Researcher: The site includes a tryptophan in the loop between two helices, the W that gives this target's family its name. The protein is a WXG100 family type VII secretion target from Aeromicrobium.

The target sequence is: MNQMFGMNIEQIRALSGQLDAAGHEVEQILASLTKGLSVTPWKGNDRTRFEHEWQTAHTAGLRNAAAALHQAARGAKQSADEQHRASEH

The starting minibinder, 93 residues long, is: DDDDRRRRRRRRDREEKRERIRTLRQMKDQLRRARRKLRRLFSGGNGSSEISDELKPVYKQVTENIGRVIDALQEAIERLEEDIEEEEEDDDD

How do they meet?

Modeller: Two binder helices lie along the target's helices, with binder R20 and L24 against that tryptophan, W42. Every structure and outcome here is computed, so a verdict reflects a prediction and never a measured affinity.

Researcher: Each step edits the best design so far and is compared with it. What does R20K/S52D/L73V do?

Modeller: It is predicted to weaken binding. In the first helix, K20 keeps contact with target W42 and adds hydrogen bonds to the backbone of T40 and P41. However, the binder's loop residue 52 leaves target F5, and its Q30 leaves target I29. V73 still meets target F50. The new hydrogen bonds apparently cannot offset the other changes.

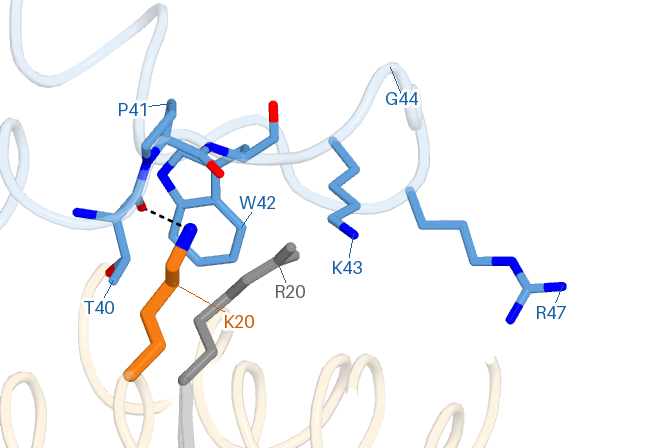
R20K near target T40, P41 and W42, with the old side chain gray, the new one orange and target residues blue. Only one of the repeated predictions is pictured each time, with dashes for its possible hydrogen bonds; the text follows the consensus of the predictions, so the two can differ.

Researcher: And L41A/A72V?

Modeller: Predicted binding weakens sharply, and no reliable complex emerges. Binder L41 had covered target L15, Q18 and L19, a span alanine probably cannot match. Valine also adds bulk where the second helix meets target H58, so either edit could be responsible.

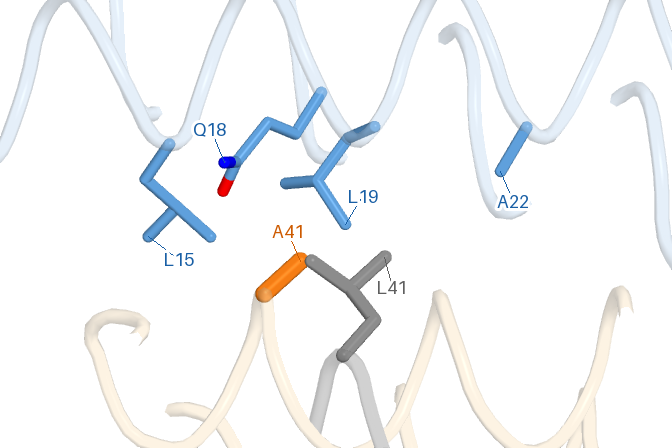
L41A beside target L15, Q18 and L19.

Researcher: What about T23L/L31F/L38I?

Modeller: This is a better predicted binder, and all three edits carry forward. Where T23 only grazed target G36, leucine lies across L33, G36 and L37. F31 keeps target I29 and reaches L62 on the other helix, while residue 38 trades target L69 for A22. Fuller coverage of hydrophobic surface is a plausible reason, though the credit is shared.

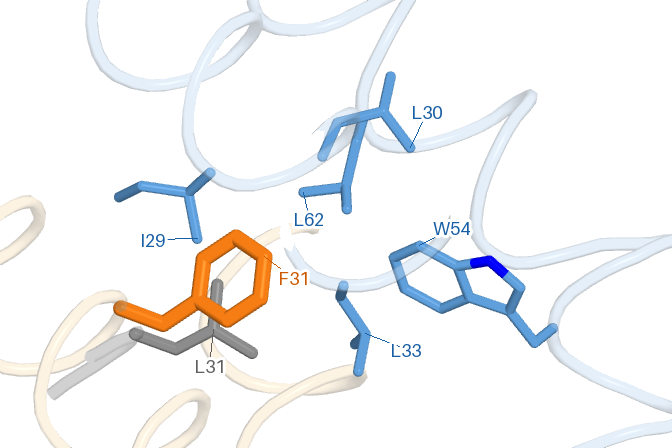
L31F among target I29, L33, W54 and L62.

Researcher: What comes of S43M/G44N?

Modeller: Predicted binding is essentially unchanged, so neither edit is kept. These positions, where the first helix runs into the loop, make no lasting target contact before or after.

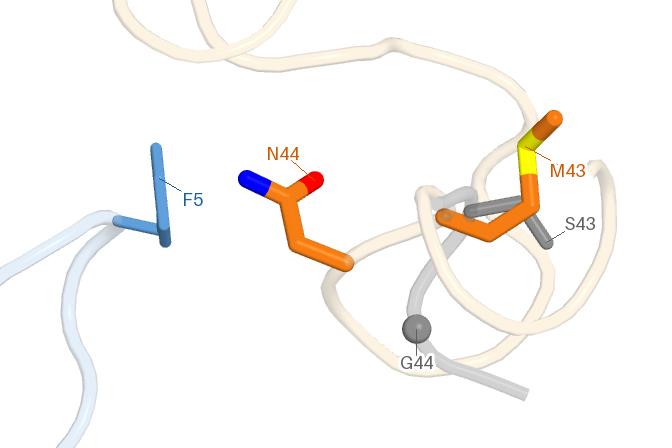
S43M/G44N with target F5.

Researcher: How does F31L/L41K fare?

Modeller: It is a much poorer predicted binder. L31 holds target I29 but exchanges L62 for L33. K41 abandons target L15, Q18 and L19 for a salt bridge with E25, and binder L23 slips off target L33. The charge pair seems a poor substitute for hydrophobic packing.

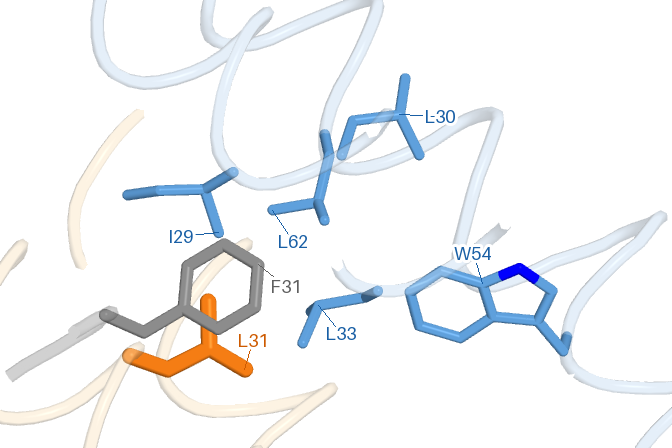
F31L among target I29, L33 and L62.

Researcher: Take L23A/A72V.

Modeller: The pair is predicted to weaken binding severely, leaving no trustworthy pose. Alanine removes the side chain that covered target L33, G36 and L37, and valine may crowd target F50 and H58. Both steps containing A72V lose the pose, but both also remove a well-placed leucine.

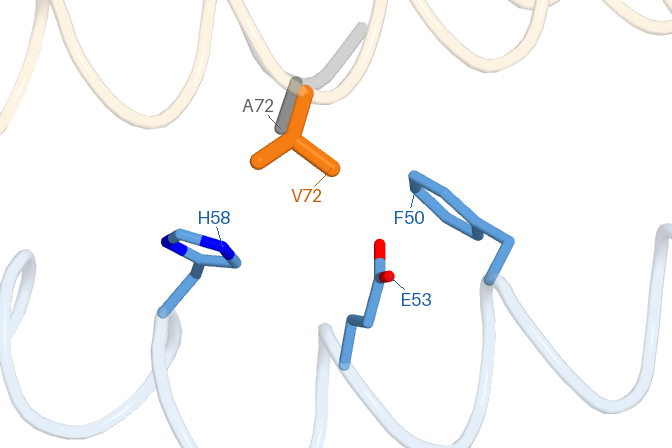
A72V beside target F50, E53 and H58.

Researcher: What happens with S52G/E54Y in the loop?

Modeller: Predicted binding stays about level, and the edits are dropped. The old residues only brushed the target around M4. G52 makes no lasting contact, while binder Y54 and I51 settle against target F5, so extra packing on this tail brings no evident gain.

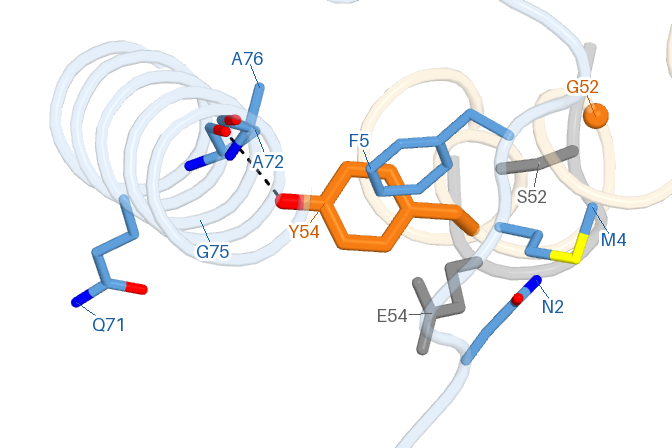
S52G/E54Y near target M4 and F5.

Researcher: And F42M/V58I/L80V?

Modeller: That makes a far poorer predicted binder. F42 had rested on target L19 and L69, but methionine holds neither. V80 loses target T48, while I58 keeps target A68 and A72. Losing a rigid ring that spans both target helices is a likely cost, though it isn't isolated.

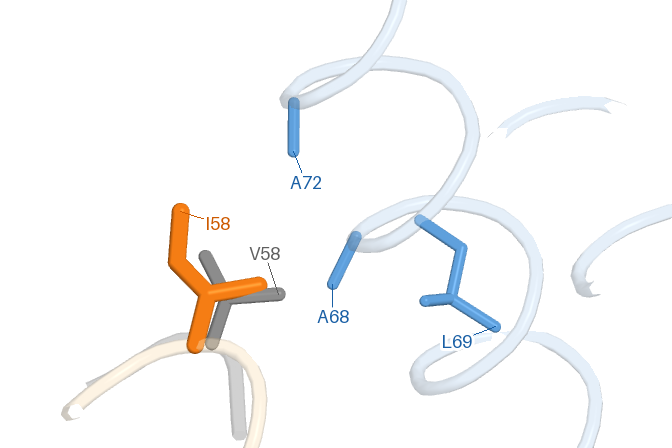
V58I against target A68, L69 and A72.

Researcher: What does R20L/A72L give?

Modeller: Weaker predicted binding. R20 had contacted target T40 and formed a salt bridge with E51, whereas leucine only skims L37 and T40. L72 keeps target F50 and H58 and adds E53, so a larger residue can fit there. The contacts don't settle which edit costs more.

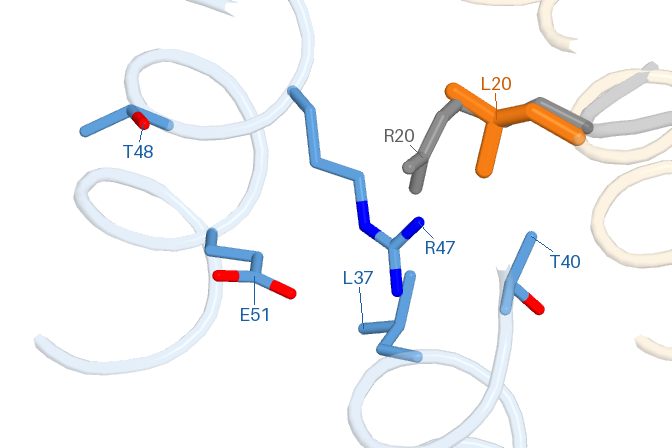
R20L near target L37, T40 and E51.

Researcher: How about F31I/L80V?

Modeller: Together they are predicted to weaken binding. I31 keeps target I29 but swaps L62 for L33, and binder L23 loses target L33 and G36. V80 leaves target T48 and only grazes W42 and D46. Isoleucine may lack the reach to bridge the two helices.

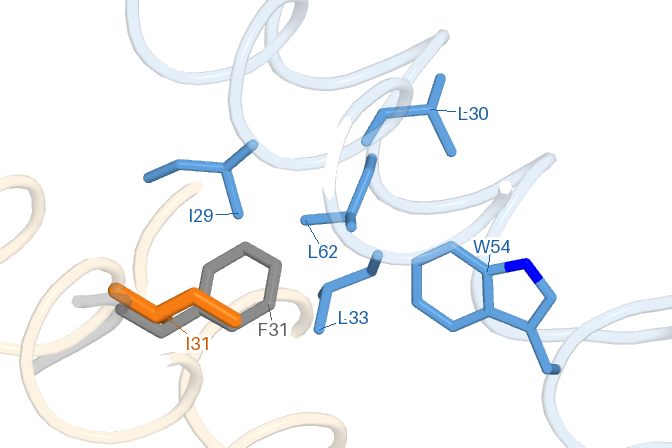
F31I among target I29, L33 and L62.

Researcher: And M27L/K37T/I38Y?

Modeller: Predicted binding falls steeply, with no dependable pose to inspect. Previously M27 lay on target S32 and L33, K37 paired with target E25, and I38 sat on target A22. Losing the salt bridge or forcing tyrosine into a close fit could each matter.

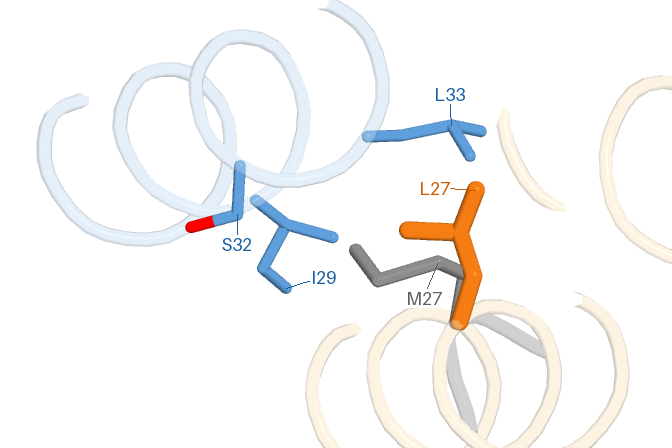
M27L, laid onto the earlier design's pose, beside target I29, S32 and L33.

Researcher: What does I51L/N65Q do?

Modeller: It is predicted to strengthen binding and becomes the best design so far. Loop residue 51, previously without a stable partner, now meets target M7. N65 had hydrogen-bonded to the backbone of target G61, whereas the longer glutamine gives up that bond and lies against both G61 and L62. The added packing may outweigh the lost bond.

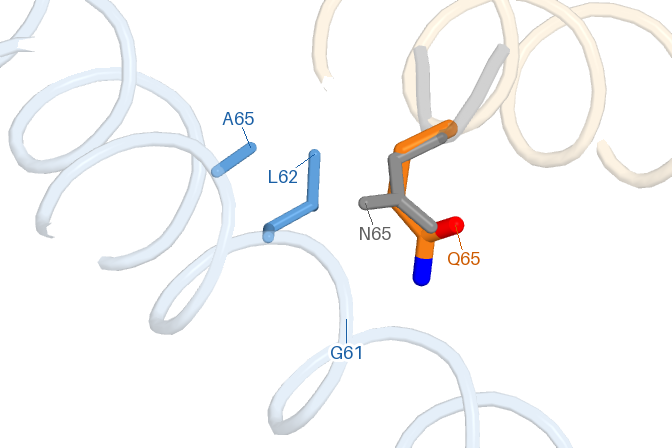
N65Q beside target G61, L62 and A65.

Researcher: What about E16Q/K37H/F42Y?

Modeller: The result is a much poorer predicted binder. Q16 loosens its contact with target P41, and H37 loses the salt bridge to target E25. Y42 leaves target L19 and L69, perhaps because its hydroxyl is ill suited to that oily patch, although binder Y59 picks up L19.

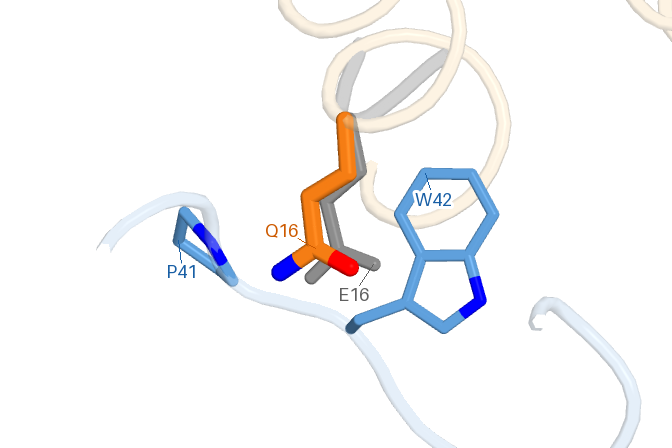
E16Q near target P41 and W42.

Researcher: And R20G/M27T?

Modeller: These edits are predicted to strengthen binding, and both are kept. R20 had lain on target L37, T40 and W42, which glycine hardly touches. T27 retains target L33 but drops S32, and binder L24 gains target W42. Smaller side chains may let the helix seat better, though the contacts only partly explain the gain.

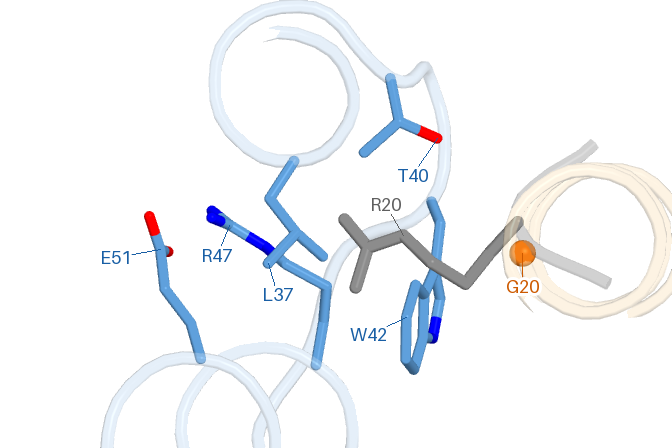
R20G near target L37, T40 and W42.

Researcher: How does F31Y/S52E compare?

Modeller: It is an equally good predicted binder, or nearly so, and isn't adopted. F31 by now touches target I29, W54 and L62. Tyrosine keeps I29 and L62, trades W54 for V26, and hydrogen-bonds to the backbone of V26 and L30, which may compensate for burying its hydroxyl. Residue 52 stays clear of the target.

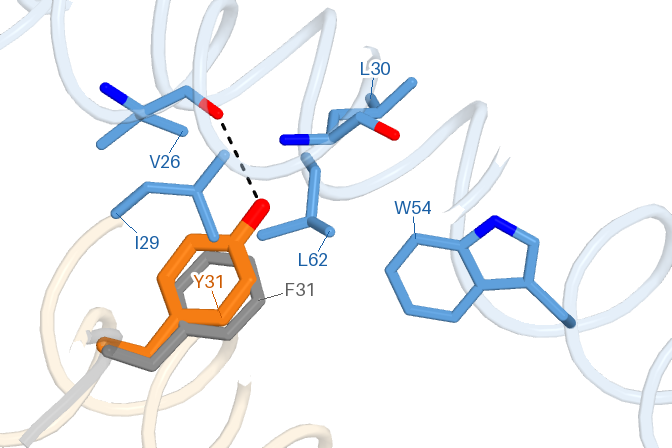
F31Y among target V26, I29, L30 and L62.

Researcher: What follows from F31I/L80M?

Modeller: Predicted binding weakens greatly, and the pose shifts. I31 keeps target I29 but loses W54 and L62, while binder L23 comes away from target L33, G36 and L37. M80 touches target W42 just as leucine did. That points toward F31I, whose short, branched side chain has now twice accompanied a loss of contact at L23.

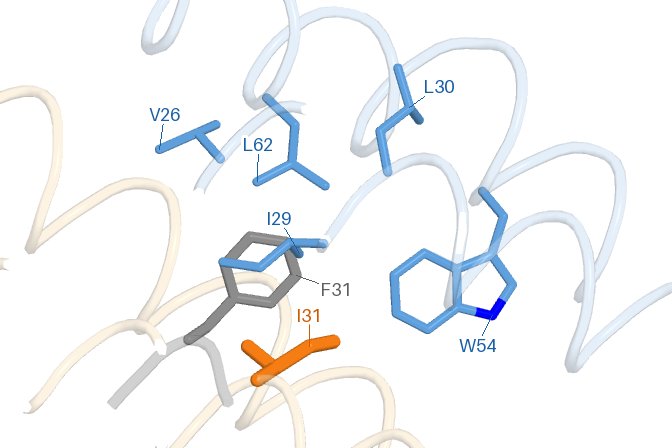
F31I among target I29, W54 and L62.

Researcher: And L23S/T27L?

Modeller: This is a far poorer predicted binder. Small, polar serine gives up target L33, G36 and L37 and merely brushes T40. L27 adds target S32 to L33, but binder L24 and A76 both lose target F50. Uncovering the hydrophobic patch probably contributes, as may the bulk at 27.

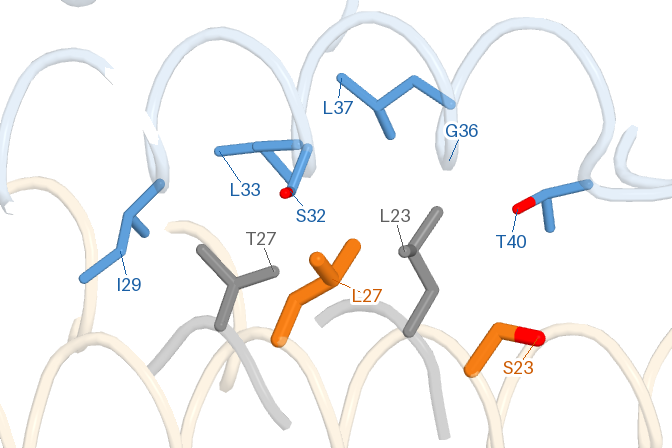
L23S/T27L along target S32, L33, G36 and L37.

Researcher: What does Q30N/I38A/V69L do?

Modeller: It is predicted to weaken binding substantially. N30 stays on target I29, but A38 no longer reaches target A22. L69 adds target W54 to H58 and L62, while binder F31 loses W54. A gap at 38 and crowding at 69 are both possible causes.

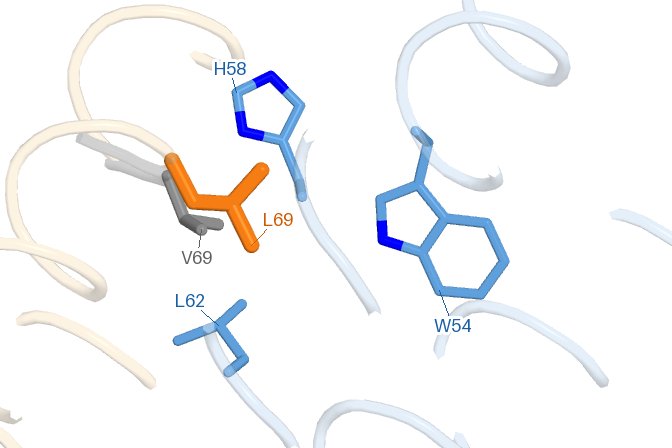
V69L against target W54, H58 and L62.

Researcher: And F31L/L41Y?

Modeller: Predicted binding holds roughly steady, so the best design so far stands. L31 loses target W54 but keeps I29 and L62. Y41 keeps target Q18 and trades L15 and L19 for A22. Since F31L is tolerated here, lysine looks the likelier cause of the drop with F31L/L41K, although the surrounding design differs.

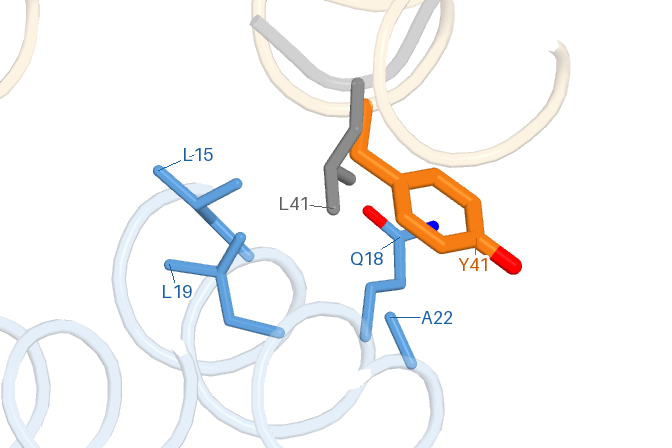
L41Y beside target L15, Q18, L19 and A22.

Researcher: Which design is best overall?

Modeller: The one carrying R20G/T23L/M27T/L31F/L38I/I51L/N65Q, a far better predicted binder than the start, with a confidently modelled interface.

Its sequence is: DDDDRRRRRRRRDREEKREGIRLLRQTKDQFRRARRKIRRLFSGGNGSSELSDELKPVYKQVTEQIGRVIDALQEAIERLEEDIEEEEEDDDD

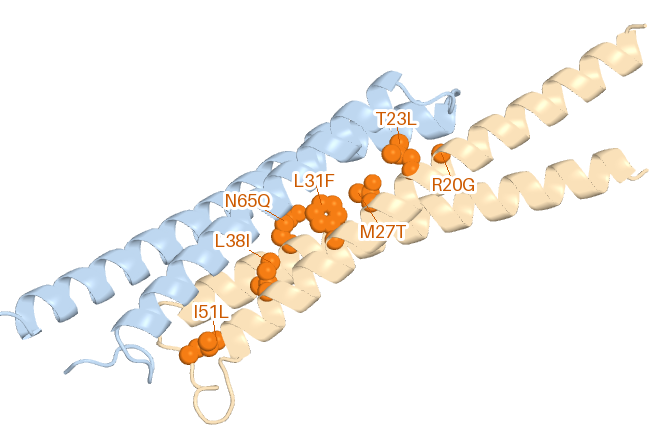
The final complex, with the target pale blue, the binder pale orange and side chains that differ from the start as orange spheres.

Researcher: What does this target want from a binder?

Modeller: The predictions favor a continuous hydrophobic face along both target helices, though grouped edits leave individual roles uncertain. On the binder's first helix, that means leucine at 23 over target L33 and L37, and leucine at 24 against W42 and F50. Position 31 should reach from target I29 to L62, as phenylalanine does and tyrosine or leucine can. I38 covers target A22, a large uncharged residue at 41 lies by Q18, and F42 spans L19 and L69. Small residues at 20 and 27 are favored as a pair, and K37 supplies a salt bridge to target E25.

On the second helix, the favored design keeps V58, V62 and V69 against the target's helical face, Q65 over target G61 and L62, and alanine at 72.

The predictions argue against shrinking 23, 38 or 41, putting lysine at 41 or isoleucine at 31, enlarging 72, and swapping F42 for methionine or tyrosine. Extra hydrogen bonds or loop contacts with target F5 bring no clear predicted gain, so the hydrophobic fit comes first.